User: The target is nuclear transport factor 2 from Plagiorchiida.

Target sequence: MQQPSLDEIGKQFAMQYYDKLKTARQTIGSFFHEQARMIYEGVEAVGRDAIAMKLMELKCNTLNVFLTSVDTLSVENSLVILVCGQLQCDEDRPLSFCETFTLSMVNGCFLVSNSIFRLNIHHF

Starting minibinder: QIFEEFYRMLERDLTPEERRELGRELAGMPDFDERMQYLQEALEKKGIEYSPVVLIAIAVYLAEEAQ

Modelled complex:
């Protein structure tokens, strides 16, 4: 049985996720399992609703995301996706970031079970 | 391993002919957003609803199979 390309799935997931974050942020929770966990700049949000609220609280009228790399590995029944890129909030300078996602299949739903987001604010 | 349930869902919900037809249509669309919209509409007509990442995986898989 031929496996779908993990690389392509990871890239398309990342593109779809950040597009929704940009264009329809109020619905971003649809990517997350009900019990998902997110660590955003060191602060944890537990559950789909808390995660959606955390992301809605970003003070950003205009969000542009430029993906630099997307790496995907399968681990047991999960995909682990590492995204590196730049995000630009409004007219601010673009900031480098990285974000990991663990996608898992639960009761026929393949969704984000956890995510870790970090700004890469070092001078290199 | 990770795709065992994914394949089971596809075989449960779509015939080989339906999968092949969807794959041909998807492969002919260069824009992935267009592929997602097309696939979602086609599945809705059959009364099938998938989570976002399953839908992405189906779009990737079926288009690759057609090529």
């Amino acid at each position: 049985m031929q496996q779908p390309s993990l690389d392509e799935i990871g890239k398309q997931f990342a593109m779809q996720y950040y597009d929704k974050l940009k264009t329809a942020r109020q619905t971003i929770g649809s990517f997350f399992h009900e019990q998902a966990r997110m660590i955003y700049e060191g602060v944890e949000a537990v559950g789909r609703d808390a995660i959606a609220m955390k992301l809605m609280e970003l003070k950003c009228n205009t969000l542009n995301v430029f993906l630099t790399s997307v790496d995907t590995l399968s681990v047991e029944n999960s995909l682990v996706i590492l995204v590196c890129g730049q995000l630009q909030c409004d007219e601010d300078r673009p900031l480098s970031f990285c974000e990991t996602f663990t996608l898992s299949m639960v009761n026929g739903c393949f969704l984000v079970s956890n995510s870790i987001f970090r700004l890469n604010i070092h001078h290199f | 391993q990770i795709f065992e349930e994914f394949y089971r869902m596809l075989e449960r919900d779509l015939t080989p002919e339906e999968r092949r037809e969807l794959g041909r249509e998807l492969a002919g669309m260069p824009d992935f957003d267009e592929r997602m919209q097309y696939l979602q509409e086609a599945l809705e007509k059959k009364g099938i609803e998938y989570s976002p990442v399953v839908l992405i995986a189906i779009a990737v898989y079926l288009a690759e199979e057609a090529q």

Advisor: All structures and binding outcomes here are computed rather than measured.

User: Would F3L in the binder raise or lower binding?

Advisor: Neither, most likely, so the starting design remains the reference. F3 rests against target P4, L6 and I9, whereas leucine touches M1 and L6. A smaller hydrophobic side chain apparently suffices.

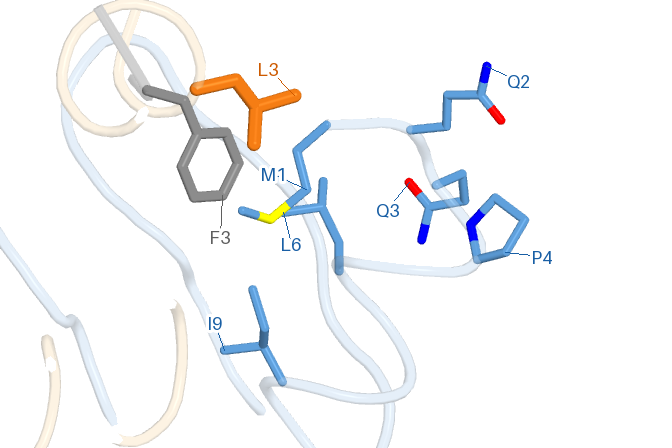
F3L, with the old side chain gray, the new one orange, and target residues including M1, P4, L6 and I9 blue. These views use one predicted model apiece and draw its polar contacts as dashes; the text follows the consensus of the predictions, so the two can differ.

User: Do I2L, S51N and I56H make a better or worse binder?

Advisor: A far worse one is predicted. In the reference, I2 touches target L79 and F110, S51 hydrogen-bonds to F110's backbone, and I56 meets target F13. Histidine may be too polar there, but this mutant cannot be placed reliably.

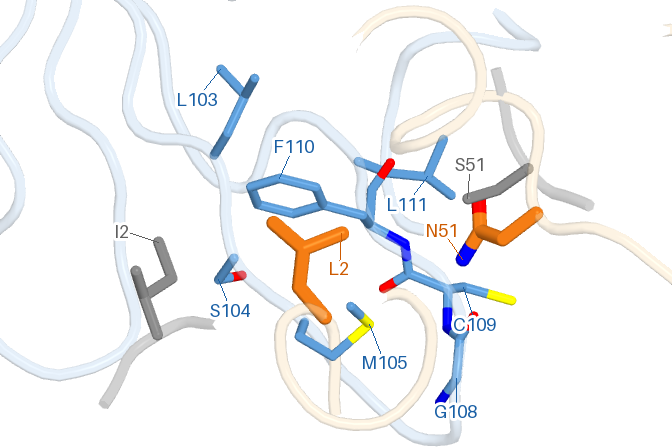
I2L and S51N overlaid on the reference pose, near target M105, F110 and L111.

User: Is the I2A, F3Y, F32L mutant worth synthesizing for tighter binding?

Advisor: No, it is expected to bind worse. Its placement is uncertain, though alanine could forfeit I2's hydrophobic contacts, and leucine could loosen F32's fit against target Q12.

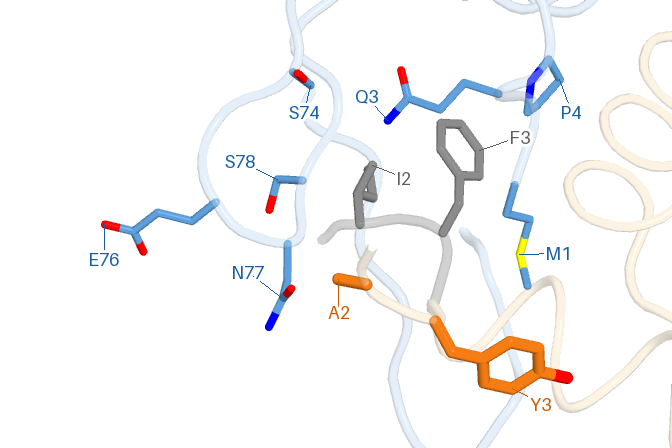
I2A and F3Y overlaid on the reference pose, near target P4, N77 and S78.

User: With S51F, V54L and E64R, would binding remain the same?

Advisor: Yes, roughly, in the prediction. F51 loses the hydrogen bond to target F110, while L54 still touches that residue. R64 trades a hydrogen bond to target S5 for a salt bridge with E8. Gains and losses may cancel.

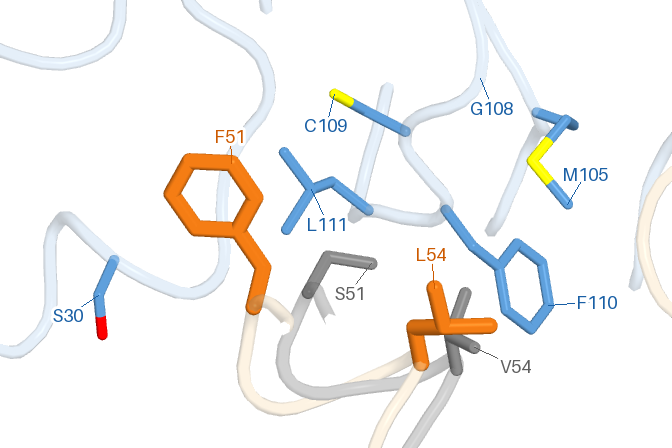
S51F and V54L beside target C109, F110 and L111.

User: Would F3L, F32V and Y61P raise or lower binding?

Advisor: Lower it, the prediction says, with no dependable pose. F3L is tolerated alone, which points toward the other substitutions. Proline removes the ring touching target P4 and may distort the binder's fourth helix.

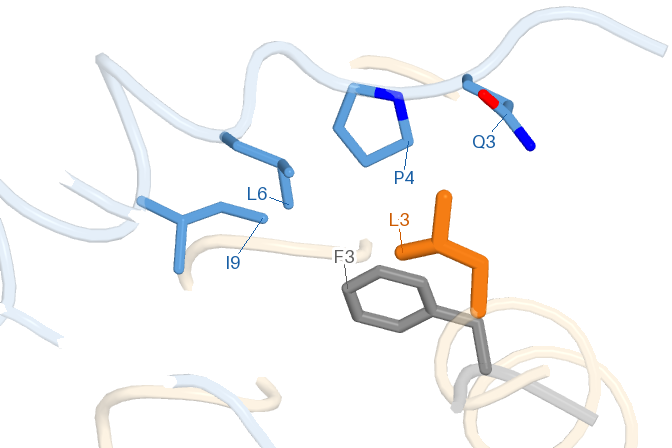
F3L beside target Q3, P4, L6 and I9.

User: Is the binder better or worse with F32Y, P52E and E64T?

Advisor: Far worse, as modelled, and its position is unresolved. P52 lies against target S30 and F31, where a charge may be unwelcome, although the other substitutions could contribute.

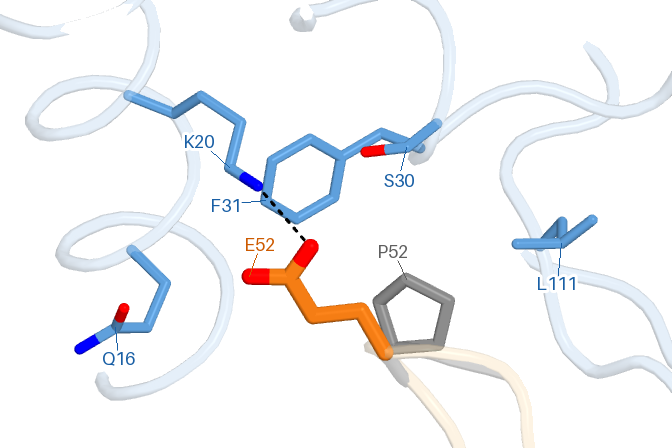
P52E near target S30, F31 and L111.

User: Is a mutant with E5D, F32H and E65A worth making?

Advisor: No, weaker binding is predicted. E5 touches target M105 and hydrogen-bonds to the G108 backbone, which the shorter aspartate might not reach. E65 only grazes target Q2. Without a trustworthy pose, the cause stays open.

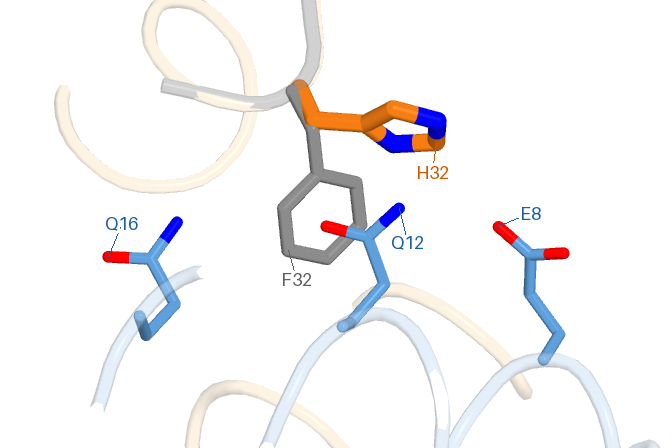
F32H near target E8, Q12 and Q16.

User: If Y7I were the only difference, would binding hold steady?

Advisor: Yes, computed binding is similar. Y7, in the first helix, touches target M1 and P4 and hydrogen-bonds to Q2's backbone. Isoleucine makes no lasting contact, so those interactions seem dispensable.

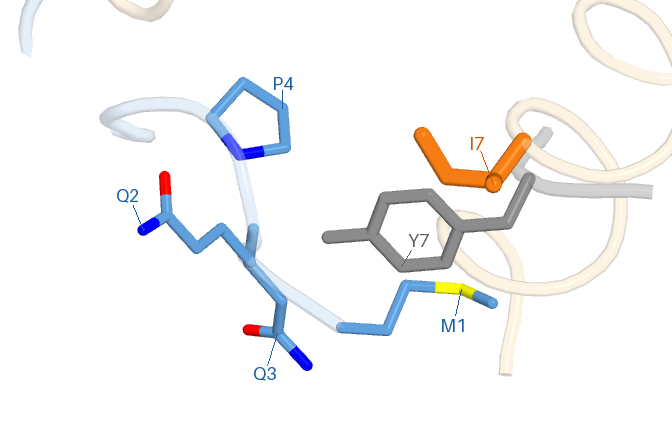
Y7I near target M1, Q2 and P4.

User: Would E11A strengthen or weaken binding?

Advisor: Neither is expected. E11 merely brushes target M1, and alanine has no stable partner, so there seems little to lose.

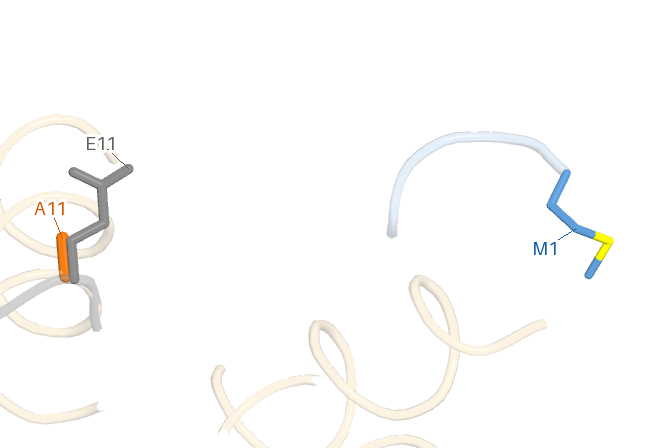
E11A near target M1.

User: Does E11R make a better or worse binder?

Advisor: Neither; predicted binding stays comparable. Arginine does lie against target M1, but neither that contact nor the reversed charge appears to matter much.

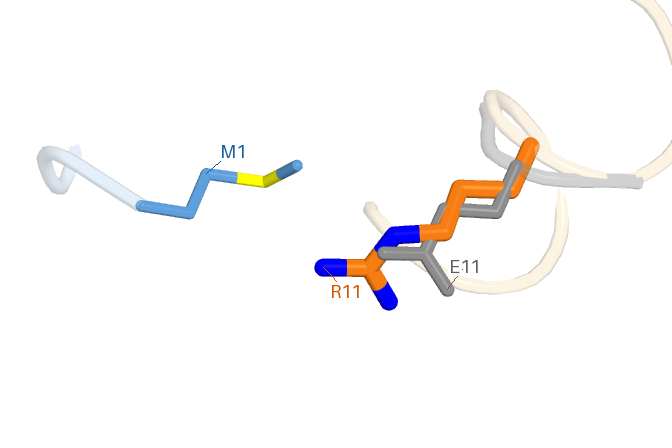
E11R beside target M1.

User: Is V60Y worth synthesizing?

Advisor: No, it is predicted to bind far worse. V60, in the fourth helix, sits against target E8 and I9. The mutant has no reliable placement, plausibly because tyrosine is too bulky for that space.

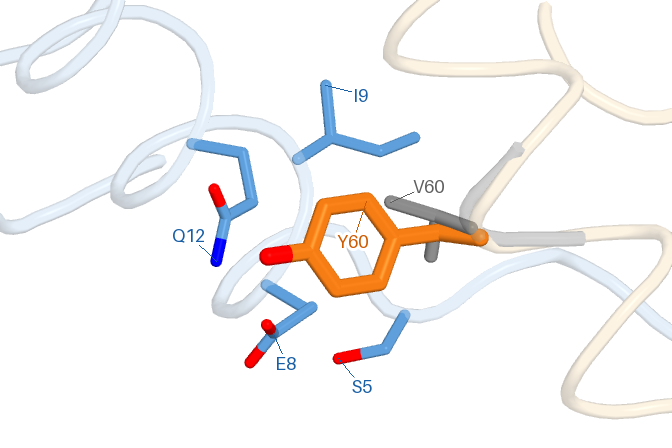
V60Y overlaid on the reference pose, near target E8, I9 and Q12.

User: Would binding stay the same with E5D, S51T and I56T?

Advisor: No, a decrease is expected, and the docking is uncertain. Threonine offers less hydrophobic surface where I56 meets target Q12, F13 and Q16. The hydrogen bonds from binder positions 5 and 51 might also suffer.

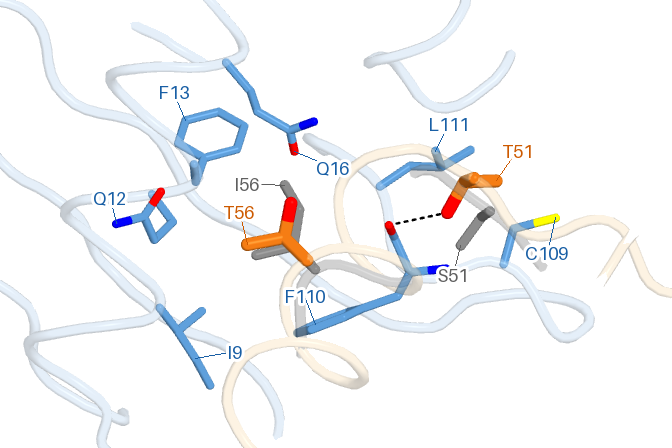
I56T and S51T near target F13, Q16 and F110.

User: Would F6D, F32L and V53S raise or lower binding?

Advisor: Lower it, by prediction, with no settled pose. V53 nestles among target F13, L103 and F110, a hydrophobic patch that probably suits serine poorly, though its effect is not isolated.

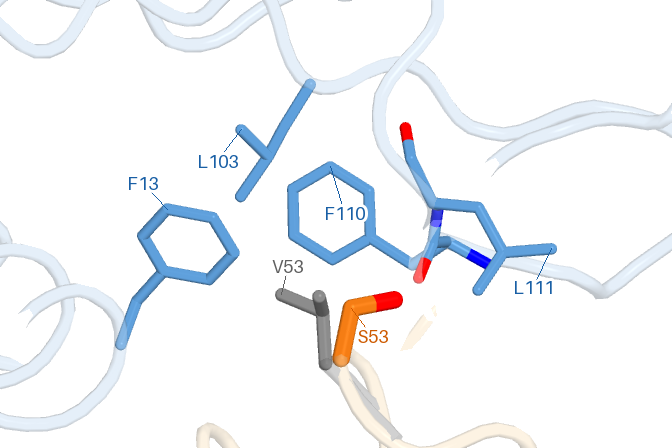
V53S overlaid on the reference pose, near target F13, L103 and F110.

User: Does Y7F give a better or worse binder?

Advisor: A better one is predicted, and it becomes the reference. Losing the hydroxyl removes the hydrogen bond to target Q2, but the ring keeps M1 and P4 and adds Q3. Binder E11 also settles against M1. Phenylalanine may fit this segment better than tyrosine while keeping contacts that isoleucine loses.

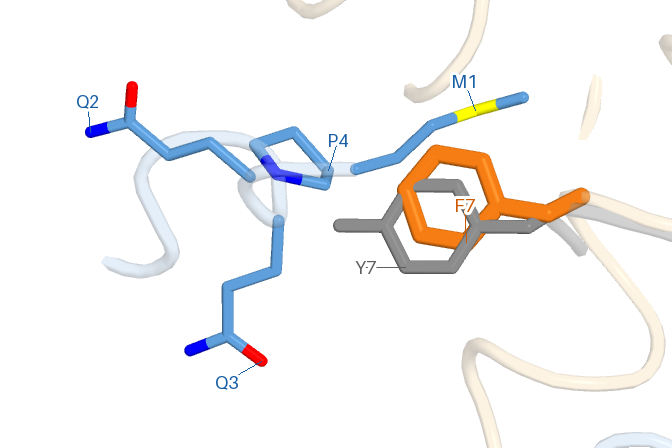
Y7F beside target M1, Q2, Q3 and P4.

User: Is Y50F worth adding for tighter binding?

Advisor: No, computed binding is far worse. Neither side chain at this loop position consistently touches the target, so contacts do not explain the result.

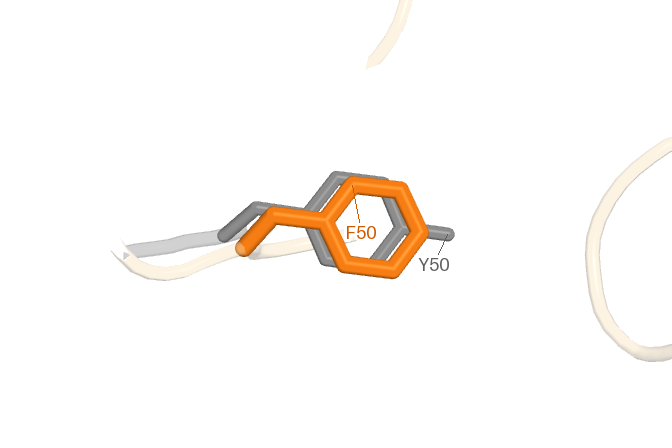
Y50F, with no target residue close enough to draw.

User: Would E11V, D33S and V54M leave binding unchanged?

Advisor: No, a large increase is predicted, making this mutant, which retains F7, the reference. V11 still touches target M1, S33 keeps the hydrogen bond to target Q16, and M54 holds target F110 but leaves M105. Binder I2, F3 and M9 gain contacts with target S104, L79 and M105, respectively. The overall fit may be closer, but no single substitution can be credited.

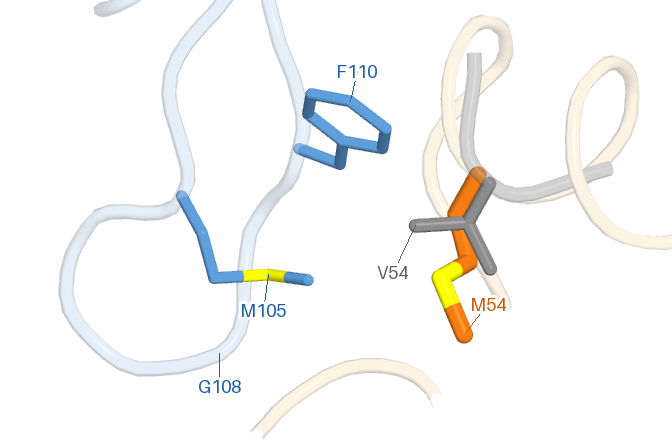
V54M near target M105, G108 and F110.

User: Would I2V, R24E and V53P raise or lower binding?

Advisor: Lower it, as modelled. V2 loses target N77, S104, M105 and F110, and binder F3 leaves target Q3, P4 and I9. P53 keeps its hydrophobic neighbours and adds target F31, while position 24 has no lasting contact. The first helix's altered fit may be responsible.

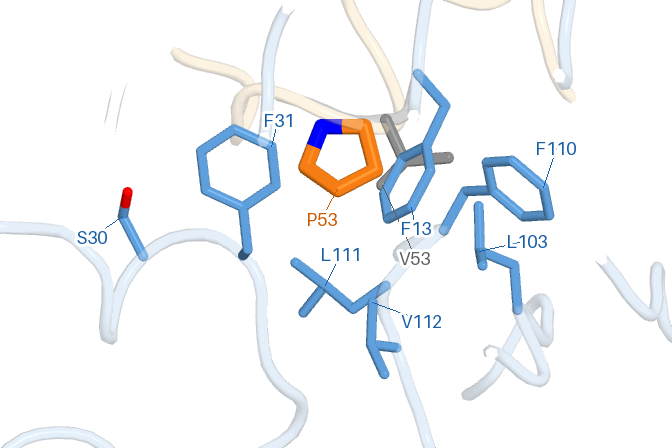
V53P among target F13, F31, F110 and L111.

User: Do I2V, E25R and V53P make a better or worse binder?

Advisor: A worse one is expected, so the reference stands. The pose shifts, V2 retains only target N77, and binder F3 loses the same partners. R25 forms no stable contact. The repeated decline suggests I2V, V53P or both are the cause.

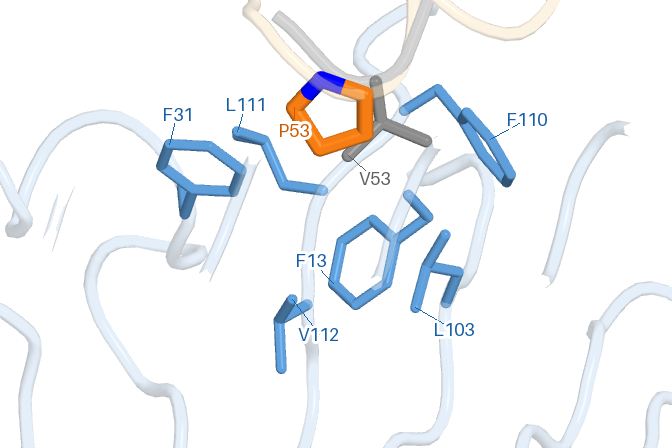
V53P near target F13, F31, L103 and F110.

User: Which design is best overall, and what does this target want?

Advisor: The best carries Y7F, E11V, D33S and V54M. It is predicted to bind far better than the start, with a confidently modelled interface.

Final sequence: QIFEEFFRMLVRDLTPEERRELGRELAGMPDFSERMQYLQEALEKKGIEYSPVMLIAIAVYLAEEAQ

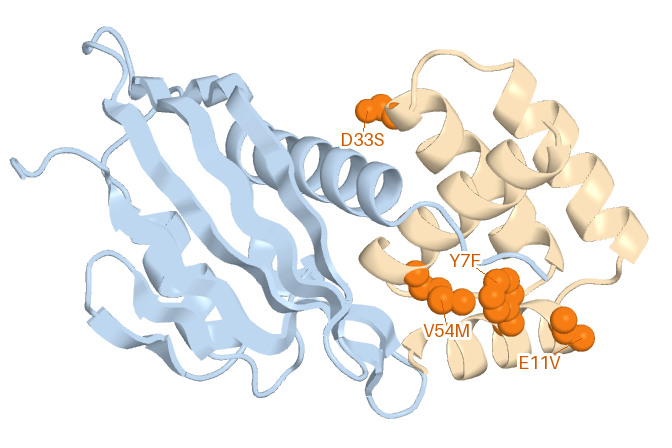
The final complex, with the target pale blue, the binder pale orange and the substituted side chains as orange spheres.

The predictions favor a largely hydrophobic face built from the binder's first and fourth helices. I2, V53, M54 and I56 cover the target surface around F13 and F110, with binder P52 against target F31 and a compact V60 against target E8 and I9. Along the target's N-terminal segment, binder position 3 accepts phenylalanine or leucine, and position 7 does best with phenylalanine.

Binder E5, S33, S51 and E64 supply hydrogen bonds, though the last two appear replaceable. Position 11 is permissive, and V11, S33 and M54 are supported only as a set.

The predictions argue against tyrosine at binder position 60 and against removing Y50's hydroxyl. More tentatively, since these substitutions come in groups, they disfavor shrinking I2, replacing F32, polar residues at 52, 53 or 56, and proline at 53 or 61.